# Replacements in a minibinder against a gamma carbonic anhydrase family protein

The binder covers a patch of loops, strands and helix on a gamma carbonic anhydrase family protein from Bacillales. Glycines and alanines lie among larger hydrophobic side chains there, along with lysines and an arginine.

Target sequence: MEVIIIGIYRLNEFEPQIHPSAYIAPGAQIIGNVQINAGATIWFNAVLRGDNEKLTIDEGANVQDGAVVHADPGYPAHIGKNVTIGHNCVIHGCTIEEGAVIGMNATVLNGALVKKQAFIAAGALVSEQKEIEEKMLAAGIPAKPLKPLNADLLKRAKEGADFYRNNGKRFRENGIVQADGKIGQNV

The starting design is a helical minibinder of 90 residues: GPSPKSRALQRRLKAELRRLGDEAAAARARGEDRNPLDLYNAISLEFERTAAALDMEEVDDDADVVAEIFDAIDAFFEGDPDAIDRFLAS

Here is the predicted structure of the unmutated complex.
């Protein structure tokens, strides 16, 4: 017996808006007021729960395996263009600007602003309302800005985002896609 | 001077840097292009894990050592093959 898990849900008047070119891996859960733009990729078991505020995943962003995106009232979440959200991150009511990288297992809290091309190292905690300046590396619990990124590191971060966008195409071409409800109902 | 817990944390970070540096040097000898951001993330995860294991309430004072470790990683990948070894010997 095959179990098919369906993970895209309407909540009241809000239906997730997902661009046709986006990749949504099996096991991802997307609920309510969520906008996912062109070329974005949402990986296995990620949870995007738009029950309080709008969640926006902008063009070419990647939300990796097991990451959680949520928001409290008054704190919409915006993941900007070509942003990388590493495995198991918690992104909660914050803005992450274009090209930034959130390292795996990091947490970014309500009202925080991670500016363009900043790098939040793995496991770090970006506190509520904290701002991380453009092209800065921040690390620790709580996260502290440590040094600017050099040109090579900025290039490698961009290559990482490009890799995930292309990998989404590869996974789709191999038929690794979110199942629809009719498959589970017909078994 | 740093507290006993800070000294232990810094020893663990430098040991992890030694391991990562040896792996990166070996990869370079094979013609492979390692990504310094992976080394950053490994150091950051070791930092978090060790601070938790030592039951440290505050680690802000250790940030200077972490920044120095990242500087050594940068120098190694910018063409200074001895940068990590030199940092660890100091």
């Amino acid at each position: 017996m095959e179990v098919i898990i369906i993970g895209i849900y309407r909540l009241n008047e809000f239906e997730p808006q997902i661009h046709p070119s986006a990749y949504i891996a099996p096991g991802a859960q997307i609920i309510g007021n969520v906008q996912i733009n062109a070329g974005a990729t949402i990986w296995f078991n990620a949870v995007l729960r738009g029950d309080n505020e709008k969640l926006t995943i902008d063009e070419g962003a990647n939300v990796q395996d097991g990451a959680v995106v949520h928001a409290d009232p008054g704190y919409p979440a915006h993941i900007g263009k070509n942003v990388t959200i590493g495995h198991n991150c918690v992104i909660h009511g914050c803005t992450i600007e274009e090209g930034a990288v959130i390292g795996m297992n990091a947490t970014v809290l309500n009202g925080a602003l991670v500016k363009k091309q900043a790098f939040i190292a793995a496991g770090a905690l970006v506190s509520e309302q904290k701002e991380i300046e453009e092209k800065m590396l921040a690390a620790g619990i709580p996260a502290k800005p440590l040094k600017p990124l050099n040109a090579d590191l900025l290039k490698r971060a961009k290559e990482g985002a490009d890799f995930y966008r292309n990998n989404g195409k590869r996974f789709r071409e191999n038929g690794i896609v979110q199942a629809d409800g009719k498959i589970g109902q017909n078994v | 001077g740093p507290s006993p817990k800070s000294r232990a944390l810094q020893r663990r970070l430098k040991a992890e840097l030694r391991r990562l540096g040896d792996e990166a040097a070996a990869a370079r000898a094979r013609g492979e292009d390692r990504n310094p951001l992976d080394l950053y993330n490994a150091i950051s995860l070791e930092f978090e894990r060790t601070a938790a294991a030592l039951d440290m309430e505050e680690v802000d004072d250790d940030a200077d050592v972490v920044a120095e470790i990242f500087d050594a990683i940068d120098a190694f990948f910018e063409g200074d093959p001895d940068a990590i070894d030199r940092f660890l010997a100091s």

All structures here are computer models, and all binding effects are predicted from them, with nothing measured. Each round alters the best design so far, called the template.

## Round 1: asparagine 41 to arginine, serine 44 to tyrosine

Set against the starting design, this variant is predicted to bind far worse. The binder's Asn41 and Ser44, in helix 2, both hydrogen bond to the backbone of target Ala122. The variant has no reliable placement. Bulkier side chains may not fit so close to that backbone, though neither replacement can be blamed alone.

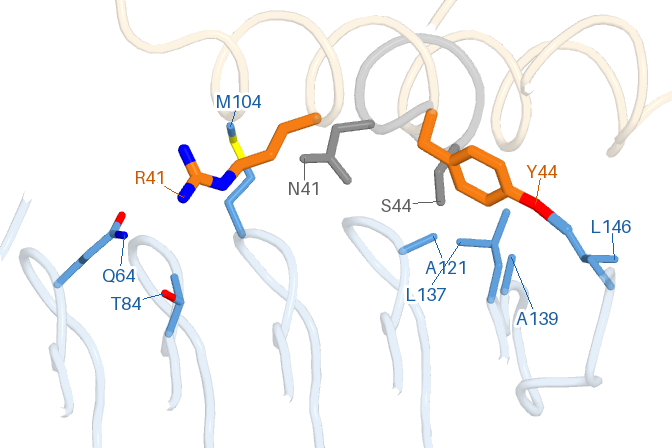
Asparagine 41 to arginine and serine 44 to tyrosine, with old side chains gray, new ones orange, and target residues including Met104, Ala121 and Leu137 blue. Dashes in these pictures mark polar contacts in a single prediction; the description keeps to bonds found in a majority of the models.

## Round 2: serine 44 to valine, glutamate 48 to glutamine

Introduce this pair and you get a steep decline in predicted binding. Binder Glu48, also in helix 2, lies against target Gly123 and Ile141 in the template. Valine lacks the serine hydroxyl, which may matter, but the paired changes and an uncertain complex leave the cause open.

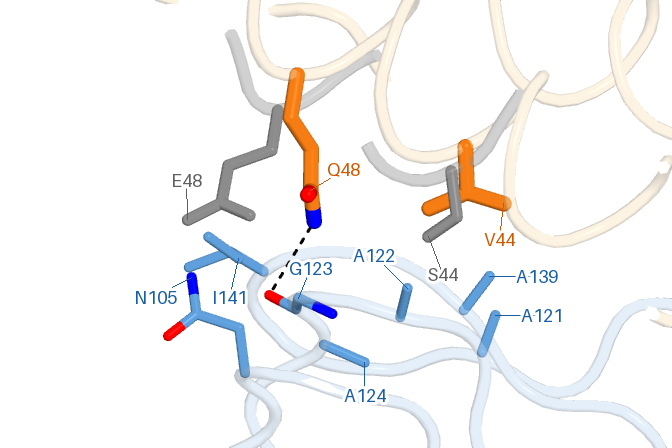
Serine 44 to valine and glutamate 48 to glutamine, with target Ala122, Gly123 and Ile141.

## Round 3: aspartate 60 to leucine

The modelled grip of the Leu60 variant loosens sharply. Binder Asp60, in helix 3, rests against target Lys144, whereas the variant settles into no trustworthy position. Removing a negative charge beside a lysine is a plausible cause.

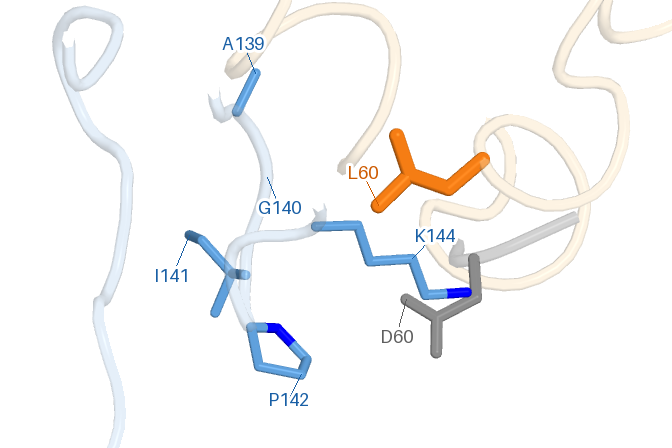
Aspartate 60 to leucine, with target Ile141, Pro142 and Lys144.

## Round 4: glycine 21 to glutamine, asparagine 41 to aspartate

Compared with the template, this variant's computed binding is much worse. Binder Gly21, in helix 1, has no consistent target contact, while Asn41 bonds to the backbone of target Ala122. Aspartate's side chain cannot donate that kind of hydrogen bond, making it the likelier suspect, but it is not tested alone and the new contacts are unresolved.

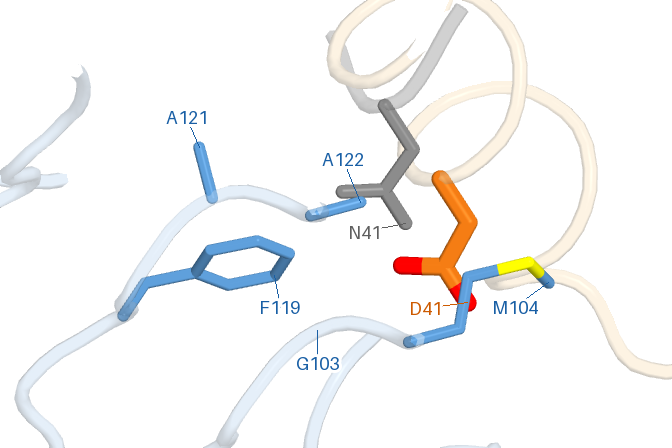
Asparagine 41 to aspartate, with target Phe119, Ala121 and Ala122.

## Round 5: tyrosine 40 to isoleucine

Put isoleucine at position 40 and predicted binding improves. The binder's tyrosine, in helix 2, touches target Phe119, Leu137 and Leu153, and isoleucine keeps only the leucines. A compact aliphatic side chain may fit between them better than a ring carrying a hydroxyl. This variant becomes the template.

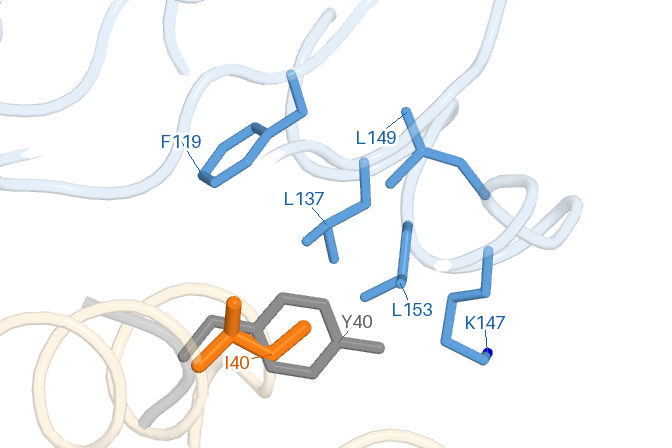
Tyrosine 40 to isoleucine, with target Phe119, Leu137 and Leu153.

## Round 6: asparagine 35 to aspartate

The predicted grip of the Asp35 variant loosens. Binder Asn35, in the loop before helix 2, leans on target Arg156. Aspartate turns this into a salt bridge, but binder Ile40 loses touch with target Leu153. The new charge pair may come at the expense of nearby packing.

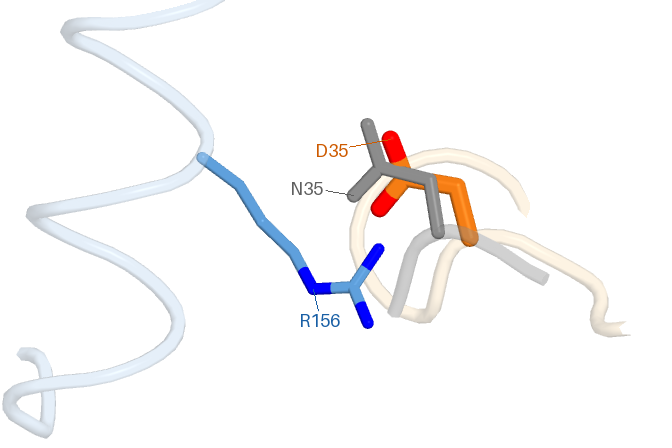
Asparagine 35 to aspartate, with target Arg156.

## Round 7: serine 44 to aspartate, glutamate 48 to aspartate

This double replacement is judged far worse than the template in predicted binding. In the template, binder Ser44 and Glu48 hydrogen bond to the target backbone at Ala122 and Ala124, respectively. The variant cannot be placed with confidence. Burying short, charged side chains against this largely nonpolar stretch may be costly.

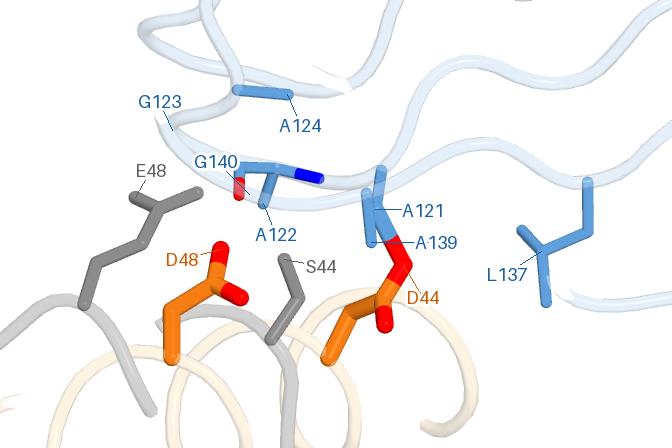
Serine 44 and glutamate 48 each to aspartate, with target Ala121, Ala122 and Ala124.

## Round 8: asparagine 35 to glutamine

Swap in glutamine at 35 and you get a large drop in expected binding. The binder keeps the amide that meets target Arg156, on a side chain one carbon longer, yet no dependable complex emerges. This suggests that length matters in the loop.

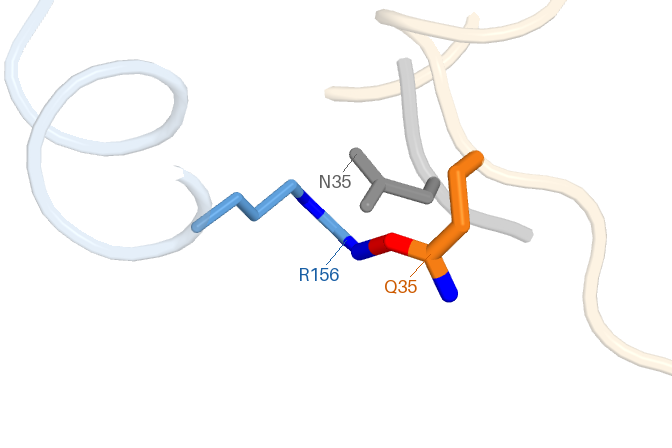
Asparagine 35 to glutamine, with target Arg156.

## Round 9: aspartate 33 to glutamate, glutamate 48 to phenylalanine

This variant's modelled hold on the target weakens greatly. Binder Asp33, a loop residue, forms a salt bridge with target Arg156, which Glu33 only grazes. Phe48 keeps target Ile141 but gives up Gly123 and the Ala124 hydrogen bond, and binder Val66 parts from target Leu146. Either replacement could contribute.

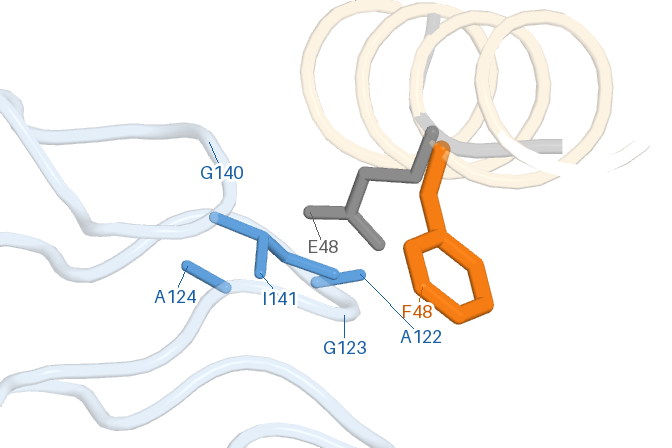
Glutamate 48 to phenylalanine, with target Gly123, Ala124 and Ile141.

## Round 10: leucine 37 to tyrosine

Weighed against the template, the Tyr37 variant is predicted to bind worse. Binder Leu37, in helix 2, nestles among target Phe119, Leu153, Arg156 and Ala157. Tyrosine keeps these neighbours and adds a hydrogen bond to the Leu153 backbone, but binder Asn41 loses its contact with Phe119. The larger ring may disturb the surrounding fit.

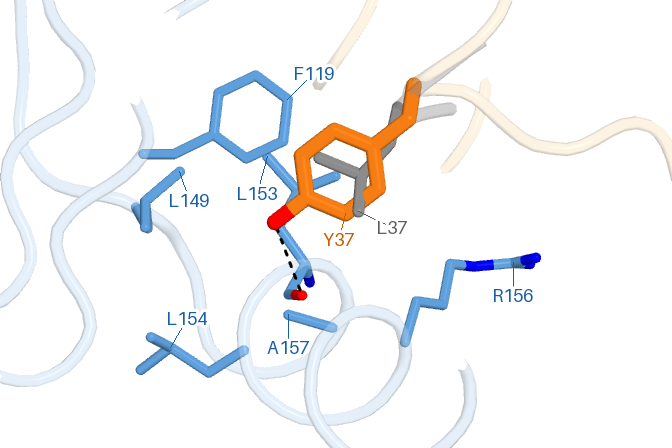
Leucine 37 to tyrosine, with target Phe119, Leu153, Arg156 and Ala157.

## Round 11: proline 36 to lysine

Introduce lysine at 36 and computed binding falls steeply. Binder Pro36 begins helix 2 and sits against target Leu153 and Arg156. The variant's position is uncertain, so any reason is a guess: lysine removes a rigid helix start and could put positive charge beside the arginine.

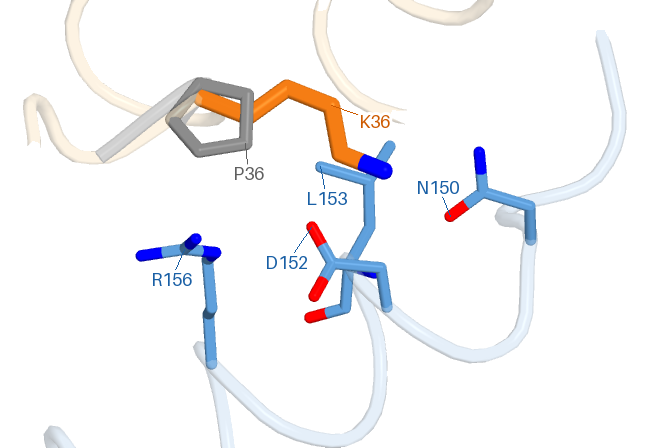
Proline 36 to lysine, laid onto the earlier design's pose, with target Asp152, Leu153 and Arg156.

## Round 12: asparagine 35 to glutamate

The Glu35 variant's predicted grip is far looser. Where asparagine simply touches target Arg156, glutamate forms a salt bridge. However, binder Asp33 loses its own bridge to that arginine, and binder Ile40 leaves target Leu153. The acids may compete for the same partner, and extra length may hurt, as it seems to with glutamine.

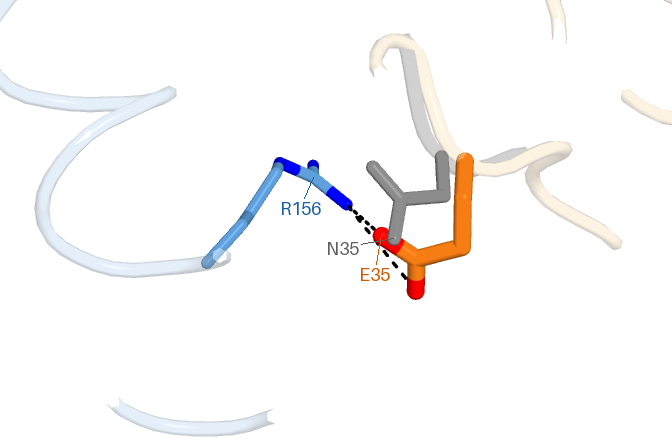
Asparagine 35 to glutamate, with target Arg156.

## Round 13: glutamate 48 to valine

Next to the template, the Val48 variant is predicted to bind far better. Valine gives up glutamate's contacts with target Gly123 and Ala124 and sits against Gly140 and Ile141. The salt bridge to target Lys144 also passes from binder Asp60 to Asp64. A small hydrophobic side chain probably covers this loop without the cost of burying a charge. Val48 joins Ile40 in the template.

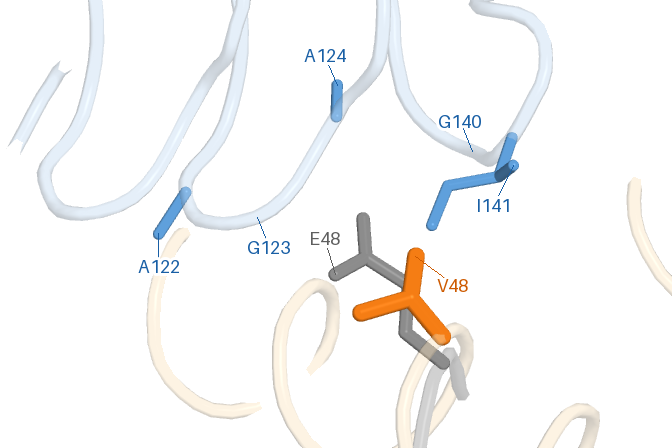
Glutamate 48 to valine, with target Gly123, Gly140 and Ile141.

## Round 14: aspartate 33 to glutamate, aspartate 74 to glutamate

Lengthen both acids and you get no real shift in predicted binding. Binder Glu33 again trades the bridge to target Arg156 for a faint contact. Glu74, in helix 3, keeps the bridge to target Lys147 and also reaches Leu153. Binder Asn35 and Asp64 lose target Arg156 and Lys144, respectively. Gains and losses may cancel, and the template stays unchanged.

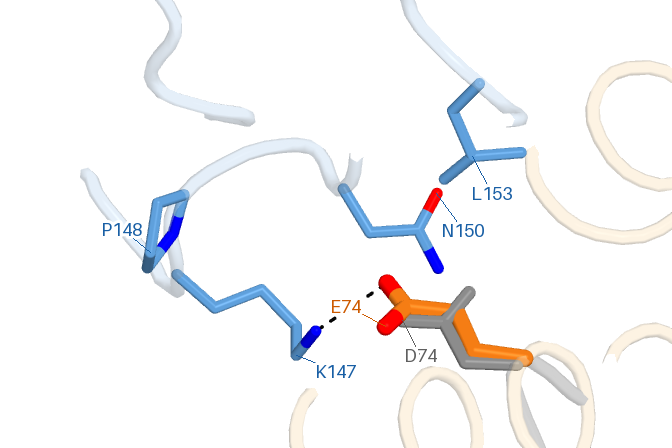
Aspartate 74 to glutamate, with target Lys147 and Leu153.

## Round 15: valine 48 to asparagine

The computed grip of the Asn48 variant slackens. Asparagine keeps target Ile141 and hydrogen bonds to the Gly123 backbone but loses Gly140, while the Lys144 bridge returns from binder Asp64 to Asp60. The polar bond apparently does not repay the loss of valine's nonpolar packing.

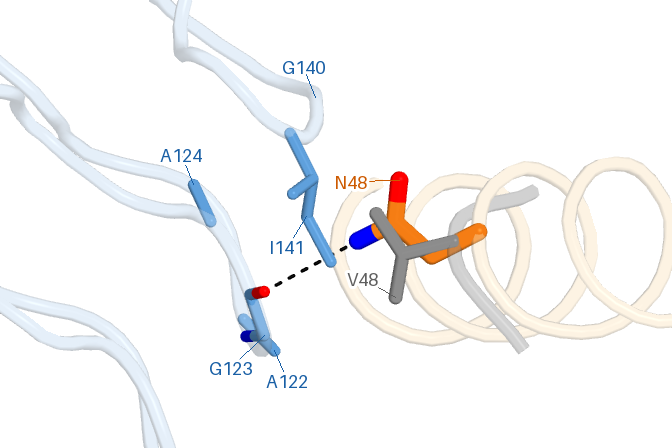
Valine 48 to asparagine, with target Gly123, Gly140 and Ile141.

## Round 16: phenylalanine 70 to tryptophan

The Trp70 variant comes out worse than the template in modelled binding. Binder Phe70, in helix 3, lies on the target's strand residues Leu137 and Leu146. Tryptophan also reaches Ala121, Ala139 and Lys147, while binder Asn35 loses target Arg156. The broader contact does not explain the decline, though the bigger ring might shift how the binder sits.

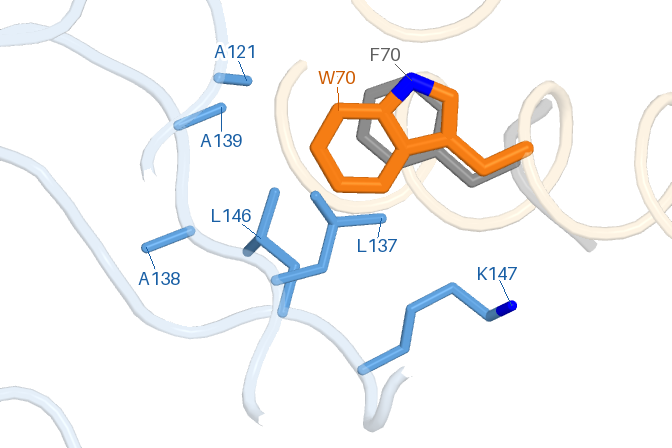
Phenylalanine 70 to tryptophan, with target Leu137, Ala139 and Leu146.

## Round 17: glutamate 58 to leucine, alanine 63 to tyrosine

Make both replacements and you get an improvement in predicted binding. In a binder loop, Glu58 has no lasting target contact, and Leu58 just brushes Ile141. In helix 3, Ala63 hardly reaches target Lys144 and Leu146, whereas Tyr63 lies against both and hydrogen bonds to the Pro142 backbone. The Lys144 bridge moves from binder Asp64 to Asp60. Tyrosine looks the likelier contributor, but neither change is isolated, and both are kept.

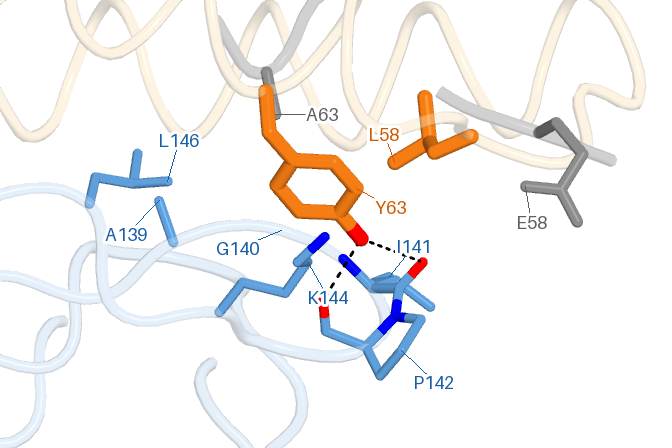
Glutamate 58 to leucine and alanine 63 to tyrosine, with target Ile141, Pro142, Lys144 and Leu146.

## The resulting design and the target's preferences

The best design of the series carries Ile40, Val48, Leu58 and Tyr63. It is predicted to bind far better than the start, and its interface is modelled with confidence.

Final sequence: GPSPKSRALQRRLKAELRRLGDEAAAARARGEDRNPLDLINAISLEFVRTAAALDMELVDDDYDVVAEIFDAIDAFFEGDPDAIDRFLAS

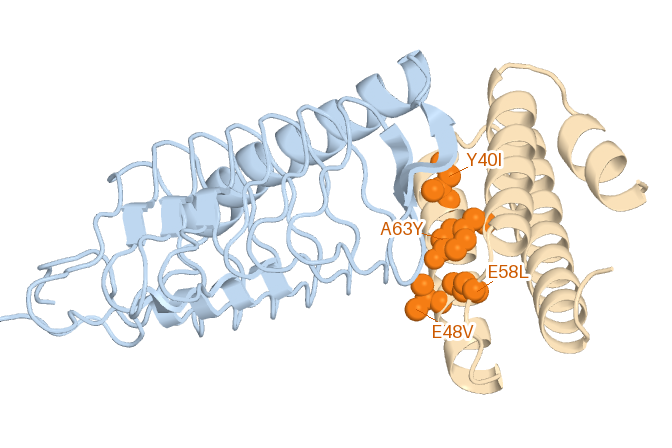
The whole final complex, with the target pale blue, the binder pale orange, and side chains that differ from the start as orange spheres.

The predictions favor hydrophobic side chains of moderate size at the heart of the interface. Binder Leu37 and Ile40 together cover target Phe119, Leu137 and Leu153, Val48 meets Gly140 and Ile141, and Phe70 lies across the strands. Tyrosine at 37 or 40 and tryptophan at 70 fare worse, as do glutamate and asparagine at 48. There does appear to be room for a ring at 63, at least alongside Leu58.

Near the backbone of target Ala122, the models favor keeping the binder's small, neutral hydrogen bonders, Asn41 and Ser44, although all the evidence comes from paired replacements. Around target Arg156, they favor binder Asn35 and Pro36, with Asp33 supplying the salt bridge. Binder Asp60 pairs with target Lys144, and Asp71 and Asp74 with Lys147.

The predictions argue against a longer or acidic side chain at binder position 35, lysine at 36 and leucine at 60. They also warn against counting on an added salt bridge or hydrogen bond, since several variants gain one, lose packing elsewhere and rank lower.